# Mutations in an antibody Fv against a YceI-like protein

The target is a lipid/polyisoprenoid-binding YceI-like domain-containing protein, or possibly one domain of it, from unclassified Deltaproteobacteria.

Target sequence: MKKTRVFWGIAILIVTSSCFHGRSSSGVVGYRGQTVFLKKDLSYKVGVLPKEWRVLKTPVKAAAFHNDGSHATISTDAFCGASFEDLPLKTLTGHLFAGTSKHNVIKEDEFSLDGRGALRTISTGTVDGIALKFDSVVVKKNNCTFDFIYISPPENYDGGVADFENFYIGFSF

The site spans strand residues around Glu110 and Arg116, loop residues Asp86, Asp114 and Gly115, and a helical surface around Glu165 and Ile169.

Starting Fv: VH: EVKLQESGPSLVKPSQTLSLTCSVTGDSIIDMFLSWIRQFPGNRLEYMGFVSSSGSTNYNPSLKSRISITRDTSKNQYYLDLNSVTTEDTAVYYCANLDKGYWGQGTTVTVSS VL: DIELTQSPATLSVTPGNSVSISCRASQSASGWSKINWLFWYQQKSHESPRLLIKYANRLHSGIPSRFSGSGSGTDFTLSINSVETEDLAVYFCQQTHDYLYTFGGGTKLEIK

Modelled complex:
Amino acid sequence: MKKTRVFWGIAILIVTSSCFHGRSSSGVVGYRGQTVFLKKDLSYKVGVLPKEWRVLKTPVKAAAFHNDGSHATISTDAFCGASFEDLPLKTLTGHLFAGTSKHNVIKEDEFSLDGRGALRTISTGTVDGIALKFDSVVVKKNNCTFDFIYISPPENYDGGVADFENFYIGFSF
Amino acid sequence: EVKLQESGPSLVKPSQTLSLTCSVTGDSIIDMFLSWIRQFPGNRLEYMGFVSSSGSTNYNPSLKSRISITRDTSKNQYYLDLNSVTTEDTAVYYCANLDKGYWGQGTTVTVSS
Amino acid sequence: DIELTQSPATLSVTPGNSVSISCRASQSASGWSKINWLFWYQQKSHESPRLLIKYANRLHSGIPSRFSGSGSGTDFTLSINSVETEDLAVYFCQQTHDYLYTFGGGTKLEIK
């Protein structure tokens, strides 16, 4: 089984880059100190992650984190200005999972995040034959779309979900 | 600076429909989450309902048969309709974005014959 | 339905002293979520409520650091360290569970 390789790179690349017209659409240029830096001197805040979440360097997202113990990944991305698509949150969420087979939504929860409507979606699916559980939050603010994605093996989902929740509720833009 | 302002009649007769407007300035409502809250004499706060950024609504079950919350994004306004009012609906009515702590100044509505 | 019980109903304090206000939920708001969907508001006479604390323990932007929140599950506390005369107000807790929003009955803080 290639679970570790898929969690780290392929699932993130498939979910995020192909939904927004390829690899050049991401606005993220860096991450430091709970701040995700964007193009054109924009930035947003995120919540604190415990130290067991180590920063990944990816060609698509600069703000991705991996927990080696659970084989889970937390990531965030933003699409602003010319990359912004003013679509329903459910449609934007569907774009995140375009590369996922057998995608099945377990739960959707609409809530307010940083004063804006946000959609949380808990789902399952397969990527390259590997079963995964997803937890995503999508929000639009100031001509940007922001996403937060937690990907884990289904059996490990419960161990990292509180960390993911703390990560996205710290969102401020 | 985002500002919310409630407006509408201050006096409504029993059995009529109370209709209120929340006007928002300083930001577009298209992606906002807005709630209506009322405060009775004696300070008790009651959540009435919300309209989400998707246009979906959720209402307090105690009001569900009488309440409608709508919006007009072209006017940057939210609306509350409360049907079949009684004197027990006398309150200060607020619109609010609870997550950001944005509240209007409130509008007092008296239900009296 | 989740009911929120605040105590005490009225509290009288000399400026410079510290106080705590309790909010107890009839059941935990954490269904699928580990987030404490508990918020604290201050309301001065003839004013709209002002948000103080988000998610039980996160200070809202612009709120003085003498305010803090704690607790989880069913028991929550708002603390005001070194109370100032401007803190005269009614304080409310507010909780959300599966789109059911409820407010506590309020605690009136009086300054001596």
């Amino acid at each position: 089984m290639k679970k570790t390789r898929v969690f780290w790179g392929i699932a993130i690349l498939i979910v995020t880059s192909s939904c927004f017209h390829g690899r050049s659409s991401s606005g993220v240029v860096g991450y430091r100190g709970q701040t995700v830096f964007l193009k054109k001197d924009l930035s947003y805040k995120v919540g604190v992650l415990p130290k067991e979440w180590r920063v990944l360097k990816t060609p698509v997202k600069a703000a991705a984190f991996h927990n080696d113990g659970s084989h889970a990944t937390i990531s965030t991305d933003a699409f602003c200005g010319a990359s912004f698509e003013d679509l329903p949150l459910k449609t934007l969420t569907g774009h995140l999972f375009a590369g996922t087979s057998k995608h099945n939504v377990i739960k959707e929860d609409e809530f307010s995040l940083d004063g804006r409507g946000a959609l949380r979606t808990i789902s399952t699916g397969t990527v390259d034959g590997i079963a995964l559980k997803f937890d995503s939050v999508v929000v639009k603010k100031n001509n940007c779309t922001f996403d937060f994605i937690y990907i884990s093996p289904p059996e490990n989902y419960d161990g990292g979900v509180a960390d993911f929740e703390n990560f996205y509720i710290g969102f401020s833009f | 600076e985002v500002k919310l302002q409630e407006s509408g009649p201050s006096l409504v007769k029993p059995s009529q429909t109370l209709s209120l407007t929340c006007s928002v300035t300083g930001d577009s409502i298209i992606d906002m989450f807005l709630s209506w809250i009322r405060q009775f004499p004696g300070n008790r706060l009651e959540y009435m309902g919300f309209v989400s950024s998707s246009g979906s609504t959720n209402y307090n079950p105690s009001l569900k048969s009488r309440i409608s919350i709508t919006r007009d994004t072209s006017k940057n306004q939210y609306y509350l309709d409360l049907n079949s009012v009684t004197t027990e609906d006398t309150a200060v009515y607020y619109c609010a974005n609870l997550d950001k702590g944005y509240w209007g100044q409130g509008t007092t509505v008296t239900v009296s014959s | 339905d989740i009911e929120l019980t605040q105590s005490p109903a009225t509290l009288s304090v000399t400026p410079g002293n510290s106080v705590s206000i309790s909010c107890r939920a009839s059941q935990s708001a954490s269904g699928w979520s580990k987030i404490n969907w508990l918020f604290w508001y201050q309301q001065k006479s003839h004013e709209s409520p002002r948000l103080l604390i988000k998610y039980a323990n996160r200070l809202h932007s612009g709120i003085p650091s003498r305010f803090s929140g704690s607790g989880s599950g069913t028991d929550f506390t708002l603390s005001i360290n070194s109370v100032e005369t401007e803190d005269l107000a009614v304080y409310f807790c507010q909780q959300t569970h599966d789109y059911l929003y409820t407010f506590g009955g309020g605690t009136k803080l009086e300054i001596k």

All structures and binding outcomes here are computed rather than measured. Numbering is sequential along each chain. Residues marked VH or VL belong to the binder, and all others to the target. The baseline is the best design so far.

## 1. VL p.Tyr99Pro

VL p.Tyr99Pro is expected to reduce affinity sharply. VL Tyr99 hydrogen-bonds to Asp109 and the Glu110 backbone, and rests against Glu110. Proline cannot donate such bonds and restricts the loop, which may explain why no reliable complex emerges.

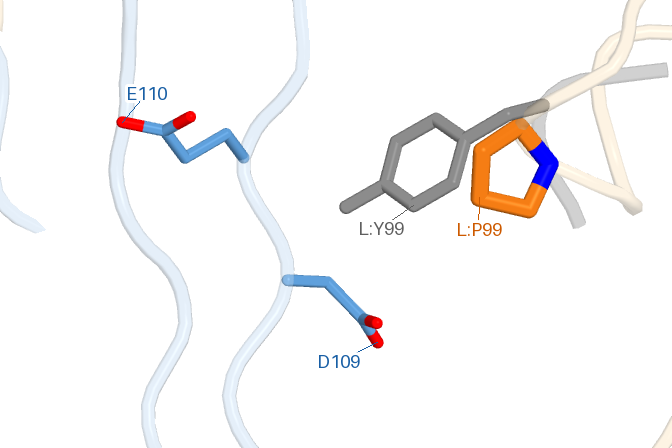
VL p.Tyr99Pro near Asp109 and Glu110, with the old side chain gray, the new one orange and target residues blue. The close-ups each come from a single predicted structure, whose polar contacts are dashed; some don't hold up in repeat predictions, and the text doesn't count them.

## 2. VH p.Ser52His/p.Asn97Thr and VL p.Ile35Trp

This mutant ranks far lower. In the baseline, VH Ser52 bonds to Glu110, VH Asn97 bonds to the Gly115 backbone, and VL Ile35 lies against Glu165, Tyr168 and Ile169. Histidine and tryptophan may crowd these positions, but the mutant's placement is too uncertain to tell.

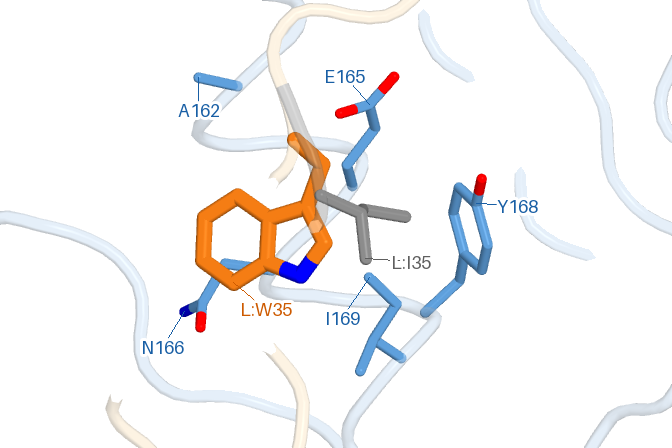
VL p.Ile35Trp beside Glu165, Tyr168 and Ile169.

## 3. VH p.Asn97Tyr and VL p.Lys34Leu/p.Arg58Leu

The modelled interaction gets much weaker, with no dependable binding geometry. VL Lys34 originally touches Ala162 and Glu165, while VL Arg58 hydrogen-bonds to Asn166. The leucines remove positive charge near an acidic surface, and tyrosine adds bulk where VH Asn97 meets Gly115. Any of these could contribute.

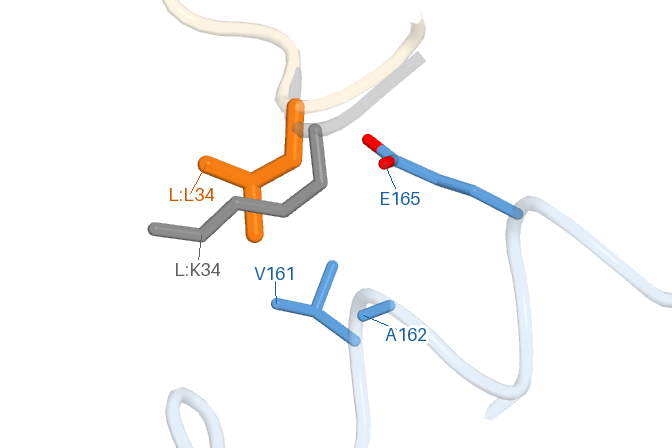
VL p.Lys34Leu beside Val161, Ala162 and Glu165.

## 4. VH p.Ile30Lys

VH p.Ile30Lys is expected to enhance affinity and becomes the baseline. The isoleucine has no consistent target contact, whereas lysine forms a salt bridge with Asp86. That attraction apparently outweighs the nearby positive charge of Lys140.

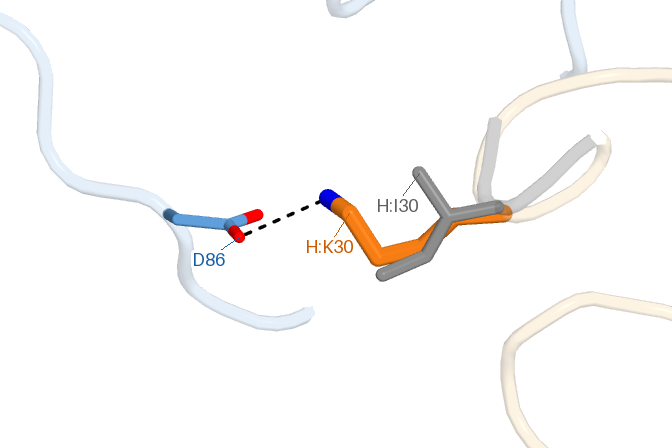
VH p.Ile30Lys near Asp86.

## 5. VH p.Phe33His/p.Ser52Tyr/p.Asp99Thr

The result is a far poorer predicted binder that lacks a trustworthy pose. In the baseline, VH Phe33 covers Phe111, Ser112 and Gly117, and VH Asp99 bonds to Ser112 and the backbone of Asp114 and Gly115. Losing this carboxylate, making the ring polar or enlarging VH Ser52 beside Glu110 could each be costly.

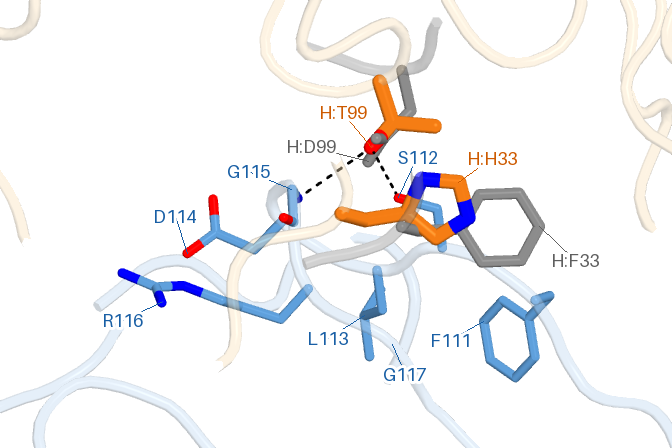
VH p.Phe33His/p.Asp99Thr along the segment from Phe111 to Gly117.

## 6. VL p.Tyr99His

With VL p.Tyr99His, predicted affinity is essentially unchanged, and the baseline stays. Histidine keeps the hydrogen bonds to Asp109 and the Glu110 backbone but loses tyrosine's packing against both residues. The bonds therefore seem more important than the larger ring.

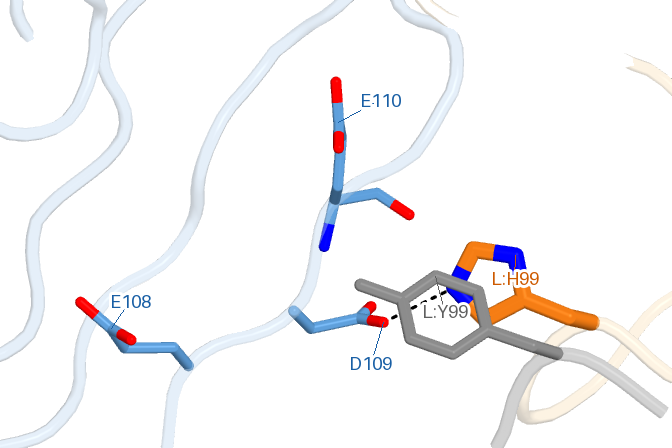
VL p.Tyr99His beside Asp109 and Glu110.

## 7. VH p.Asp99Glu and VL p.Ser33Thr

The pair ranks higher, and both mutations carry forward. VH Glu99 retains aspartate's bonds to Ser112, Asp114 and Gly115, and the longer side chain also reaches Leu113. VH Asn97 gains a bond to Ser112 while losing its packing on Gly115. VL Thr33 gives up serine's bond to Glu165. The glutamate is the more plausible source of the gain, although neither mutation is tested alone.

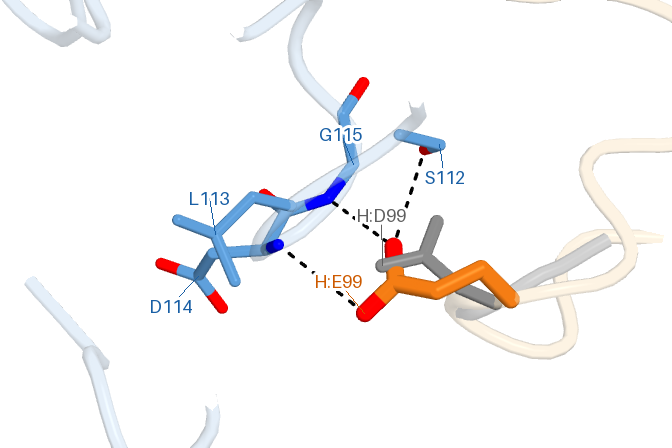
VH p.Asp99Glu against Ser112, Leu113, Asp114 and Gly115.

## 8. VH p.Lys100Asp

VH p.Lys100Asp greatly weakens the modelled interaction, and the Fv cannot be placed reliably. The lysine lies against Asp114 and Gly115 and forms a salt bridge with Asp114. Aspartate probably turns that attraction into repulsion.

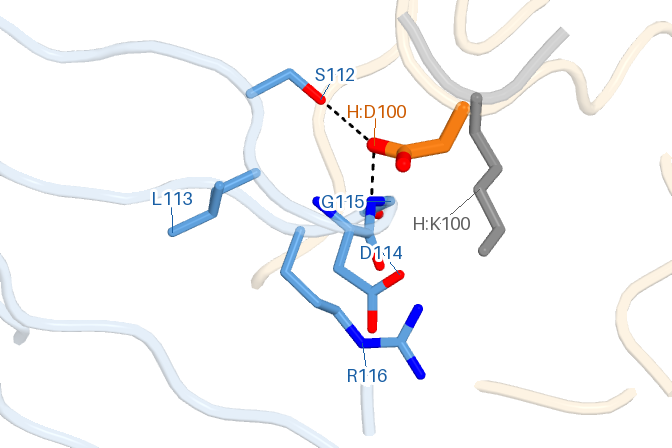
VH p.Lys100Asp near Asp114 and Gly115.

## 9. VH p.Phe33Tyr and VL p.Tyr55Phe

These mutations yield a much poorer predicted binder. VH Tyr33 still covers Phe111, Ser112 and Gly117, trading contact with Glu110 for a backbone bond to Gly115, and VL Phe55 still meets Ile169. However, the Fv shifts, breaking the bonds from VH Ser52 to Glu110 and VL Tyr99 to Asp109. Either hydroxyl change could cause the shift.

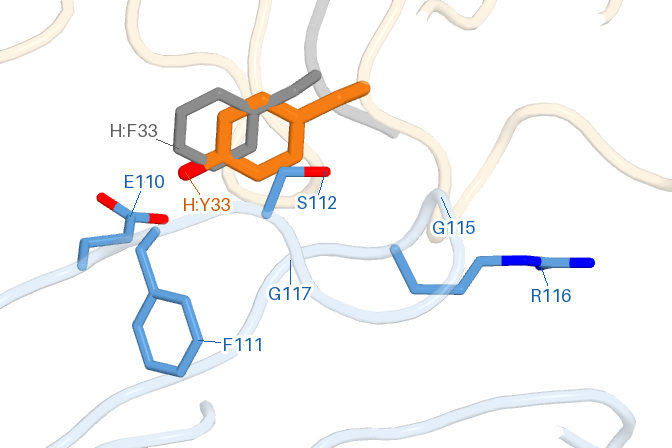
VH p.Phe33Tyr near Glu110, Phe111, Ser112 and Gly117.

## 10. VH p.Ser53Lys

A large drop in affinity is expected for VH p.Ser53Lys, which gives no convincing complex. The serine hydrogen-bonds to Glu110 in the baseline. Lysine complements that residue's charge, but may be too long for the space or repelled by Arg116.

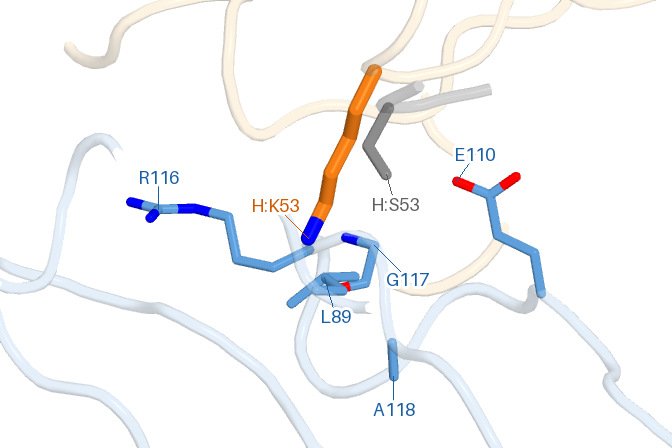
VH p.Ser53Lys, overlaid on the baseline pose, near Leu89, Glu110 and Arg116.

## 11. VH p.Ser52Asp and VL p.Tyr55Asn/p.Arg58Glu

The triple mutant ranks far lower, and its pose is unresolved. Aspartate puts negative charge where VH Ser52 bonds to Glu110. The VL mutations remove a ring that rests on Ile169 and reverse the charge of the arginine bonded to Asn166. Their separate effects are unknown.

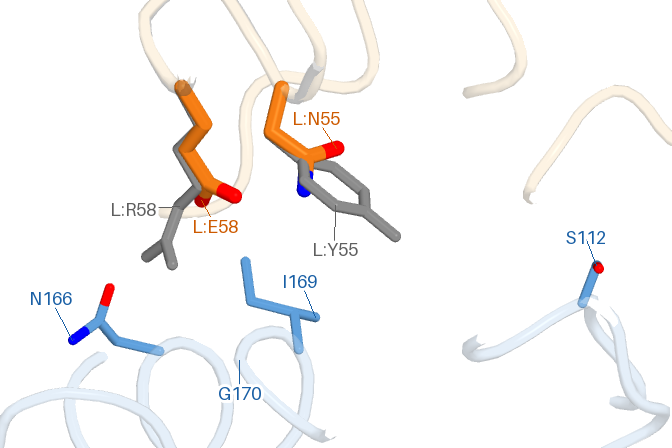
VL p.Tyr55Asn/p.Arg58Glu, overlaid on the baseline pose, near Asn166 and Ile169.

## 12. VH p.Phe33Met and VL p.Thr96Glu/p.Tyr99His

The modelled interaction gets stronger, and all three mutations enter the baseline. VH Met33 keeps contact with Phe111 and Ser112 but not Glu110 or Gly117. VL His99 preserves tyrosine's hydrogen bonds, and VL position 96 has no stable contact before or after. Flexible methionine may fit the strand better, but the contacts do not explain the gain.

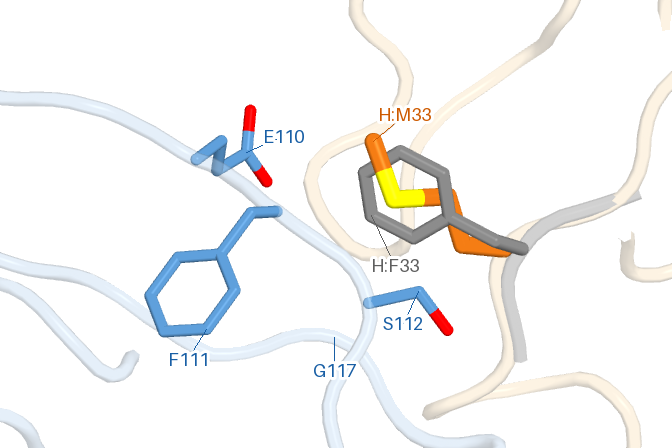
VH p.Phe33Met beside Glu110, Phe111, Ser112 and Gly117.

## 13. VH p.Lys100Asn

VH p.Lys100Asn ranks about level with the baseline and is not retained. Asparagine still lies against Asp114 and Gly115, losing both the salt bridge to Asp114 and the unfavorable proximity to Lys141. These effects may cancel, suggesting that aspartate's earlier penalty comes mainly from its negative charge.

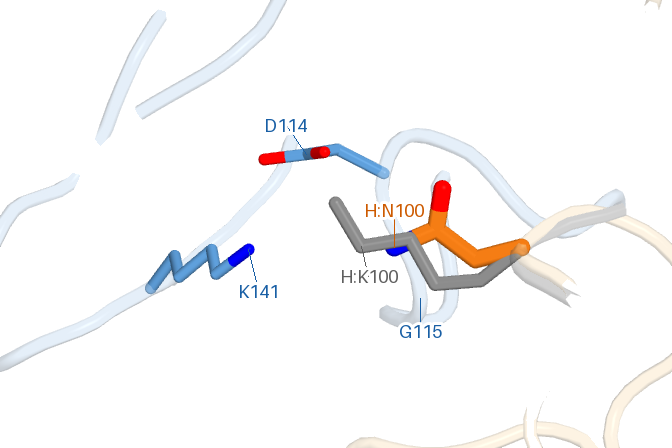
VH p.Lys100Asn near Asp114, Gly115 and Lys141.

## 14. VH p.Asn97Leu/p.Glu99Leu and VL p.Thr33Val

This combination is expected to reduce affinity substantially. The leucines abolish the bonds from VH Asn97 and VH Glu99 to Ser112, and from the latter to the Asp114 and Gly115 backbone. VL Val33, like threonine, only grazes Arg120 and Glu165, while VL Ile35 loses contact with Tyr168. Stripping the polar loop of its partners is the likeliest cause.

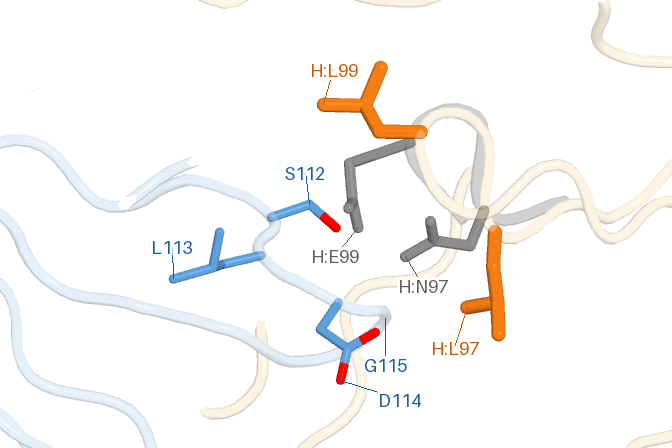
VH p.Asn97Leu/p.Glu99Leu facing Ser112, Asp114 and Gly115.

## 15. VH p.Met32His/p.Glu99His

The double mutant is a poorer predicted binder. VH His32 packs against and bonds to Arg116, which methionine only brushes. VH His99 bonds to the Ser112 backbone but loses glutamate's hold on Leu113, Asp114 and Gly115, and VH Asn97 switches from Ser112 to Gly115. The new contacts apparently do not make up for the carboxylate.

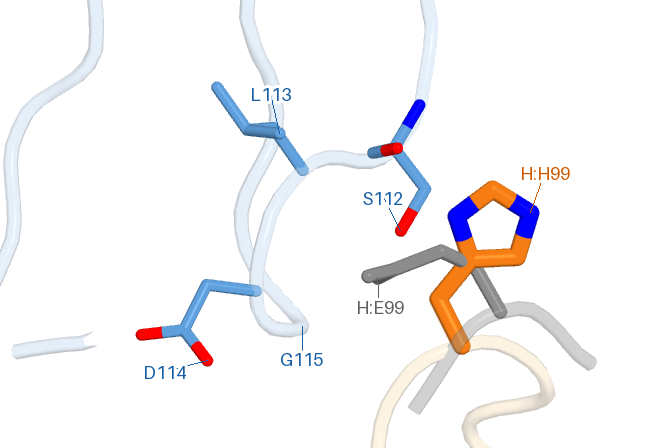
VH p.Glu99His beside Ser112, Leu113, Asp114 and Gly115.

## 16. VH p.Met32Pro/p.Asn97Thr and VL p.Trp37Tyr

Predicted affinity falls steeply for this mutant. VH Thr97 loses asparagine's bond to Ser112, and VL Tyr37 loses tryptophan's marginal contact with Phe111. The salt bridges from VH Asp27 to Arg116 and VH Lys30 to Asp86 also disappear, despite a new backbone bond from VH Ser28 to Arg116. VH Pro32 may reshape CDR-H1, though its effect is not isolated.

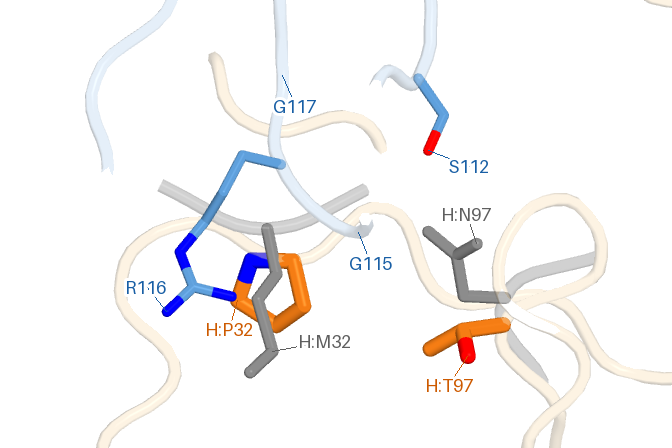
VH p.Met32Pro/p.Asn97Thr near Ser112, Gly115 and Arg116.

## Final design and target preferences

Mutant 12 is the best design and ranks far higher than the start, with a confidently predicted interface. It carries VH p.Ile30Lys/p.Phe33Met/p.Asp99Glu and VL p.Ser33Thr/p.Thr96Glu/p.Tyr99His.

Final Fv: VH: EVKLQESGPSLVKPSQTLSLTCSVTGDSIKDMMLSWIRQFPGNRLEYMGFVSSSGSTNYNPSLKSRISITRDTSKNQYYLDLNSVTTEDTAVYYCANLEKGYWGQGTTVTVSS VL: DIELTQSPATLSVTPGNSVSISCRASQSASGWTKINWLFWYQQKSHESPRLLIKYANRLHSGIPSRFSGSGSGTDFTLSINSVETEDLAVYFCQQEHDHLYTFGGGTKLEIK

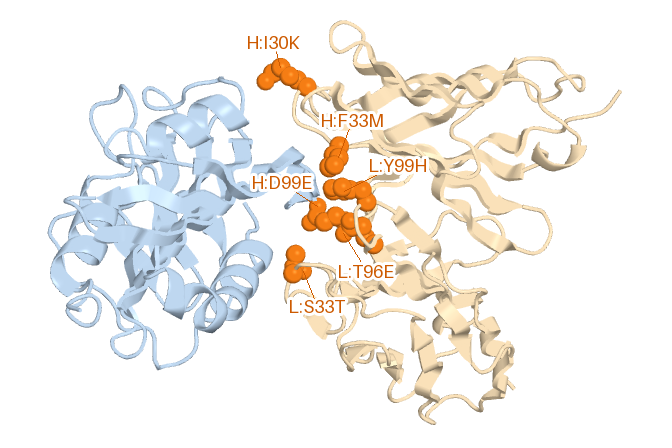
The final complex, with the target pale blue, the binder pale orange and side chains that differ from the start as orange spheres.

The predictions favor polar partners for the segment from Asp109 to Gly115: a carboxylate at VH 99, asparagine at VH 97, small serines at VH 52 to 54, and tyrosine or histidine at VL 99. Complementary charges flank this core, with VH Lys30 meeting Asp86, VH Asp27 meeting Arg116 and VH Asp31 meeting Lys140. VH 100 accepts lysine or asparagine.

Nonpolar contact comes from VH Met33 on Phe111, VL Trp32 near Ile122, and VL Ile35 and VL Tyr55 on Ile169. VL Lys34 and VL Arg58 add hydrogen bonds to the helix.

Single mutations argue against proline at VL 99, lysine at VH 53 and aspartate at VH 100. With less certainty, because they appear only in combinations, the predictions also disfavor bulk or negative charge at VH 52, hydrophobic residues at VH 97 and VH 99, and proline at VH 32.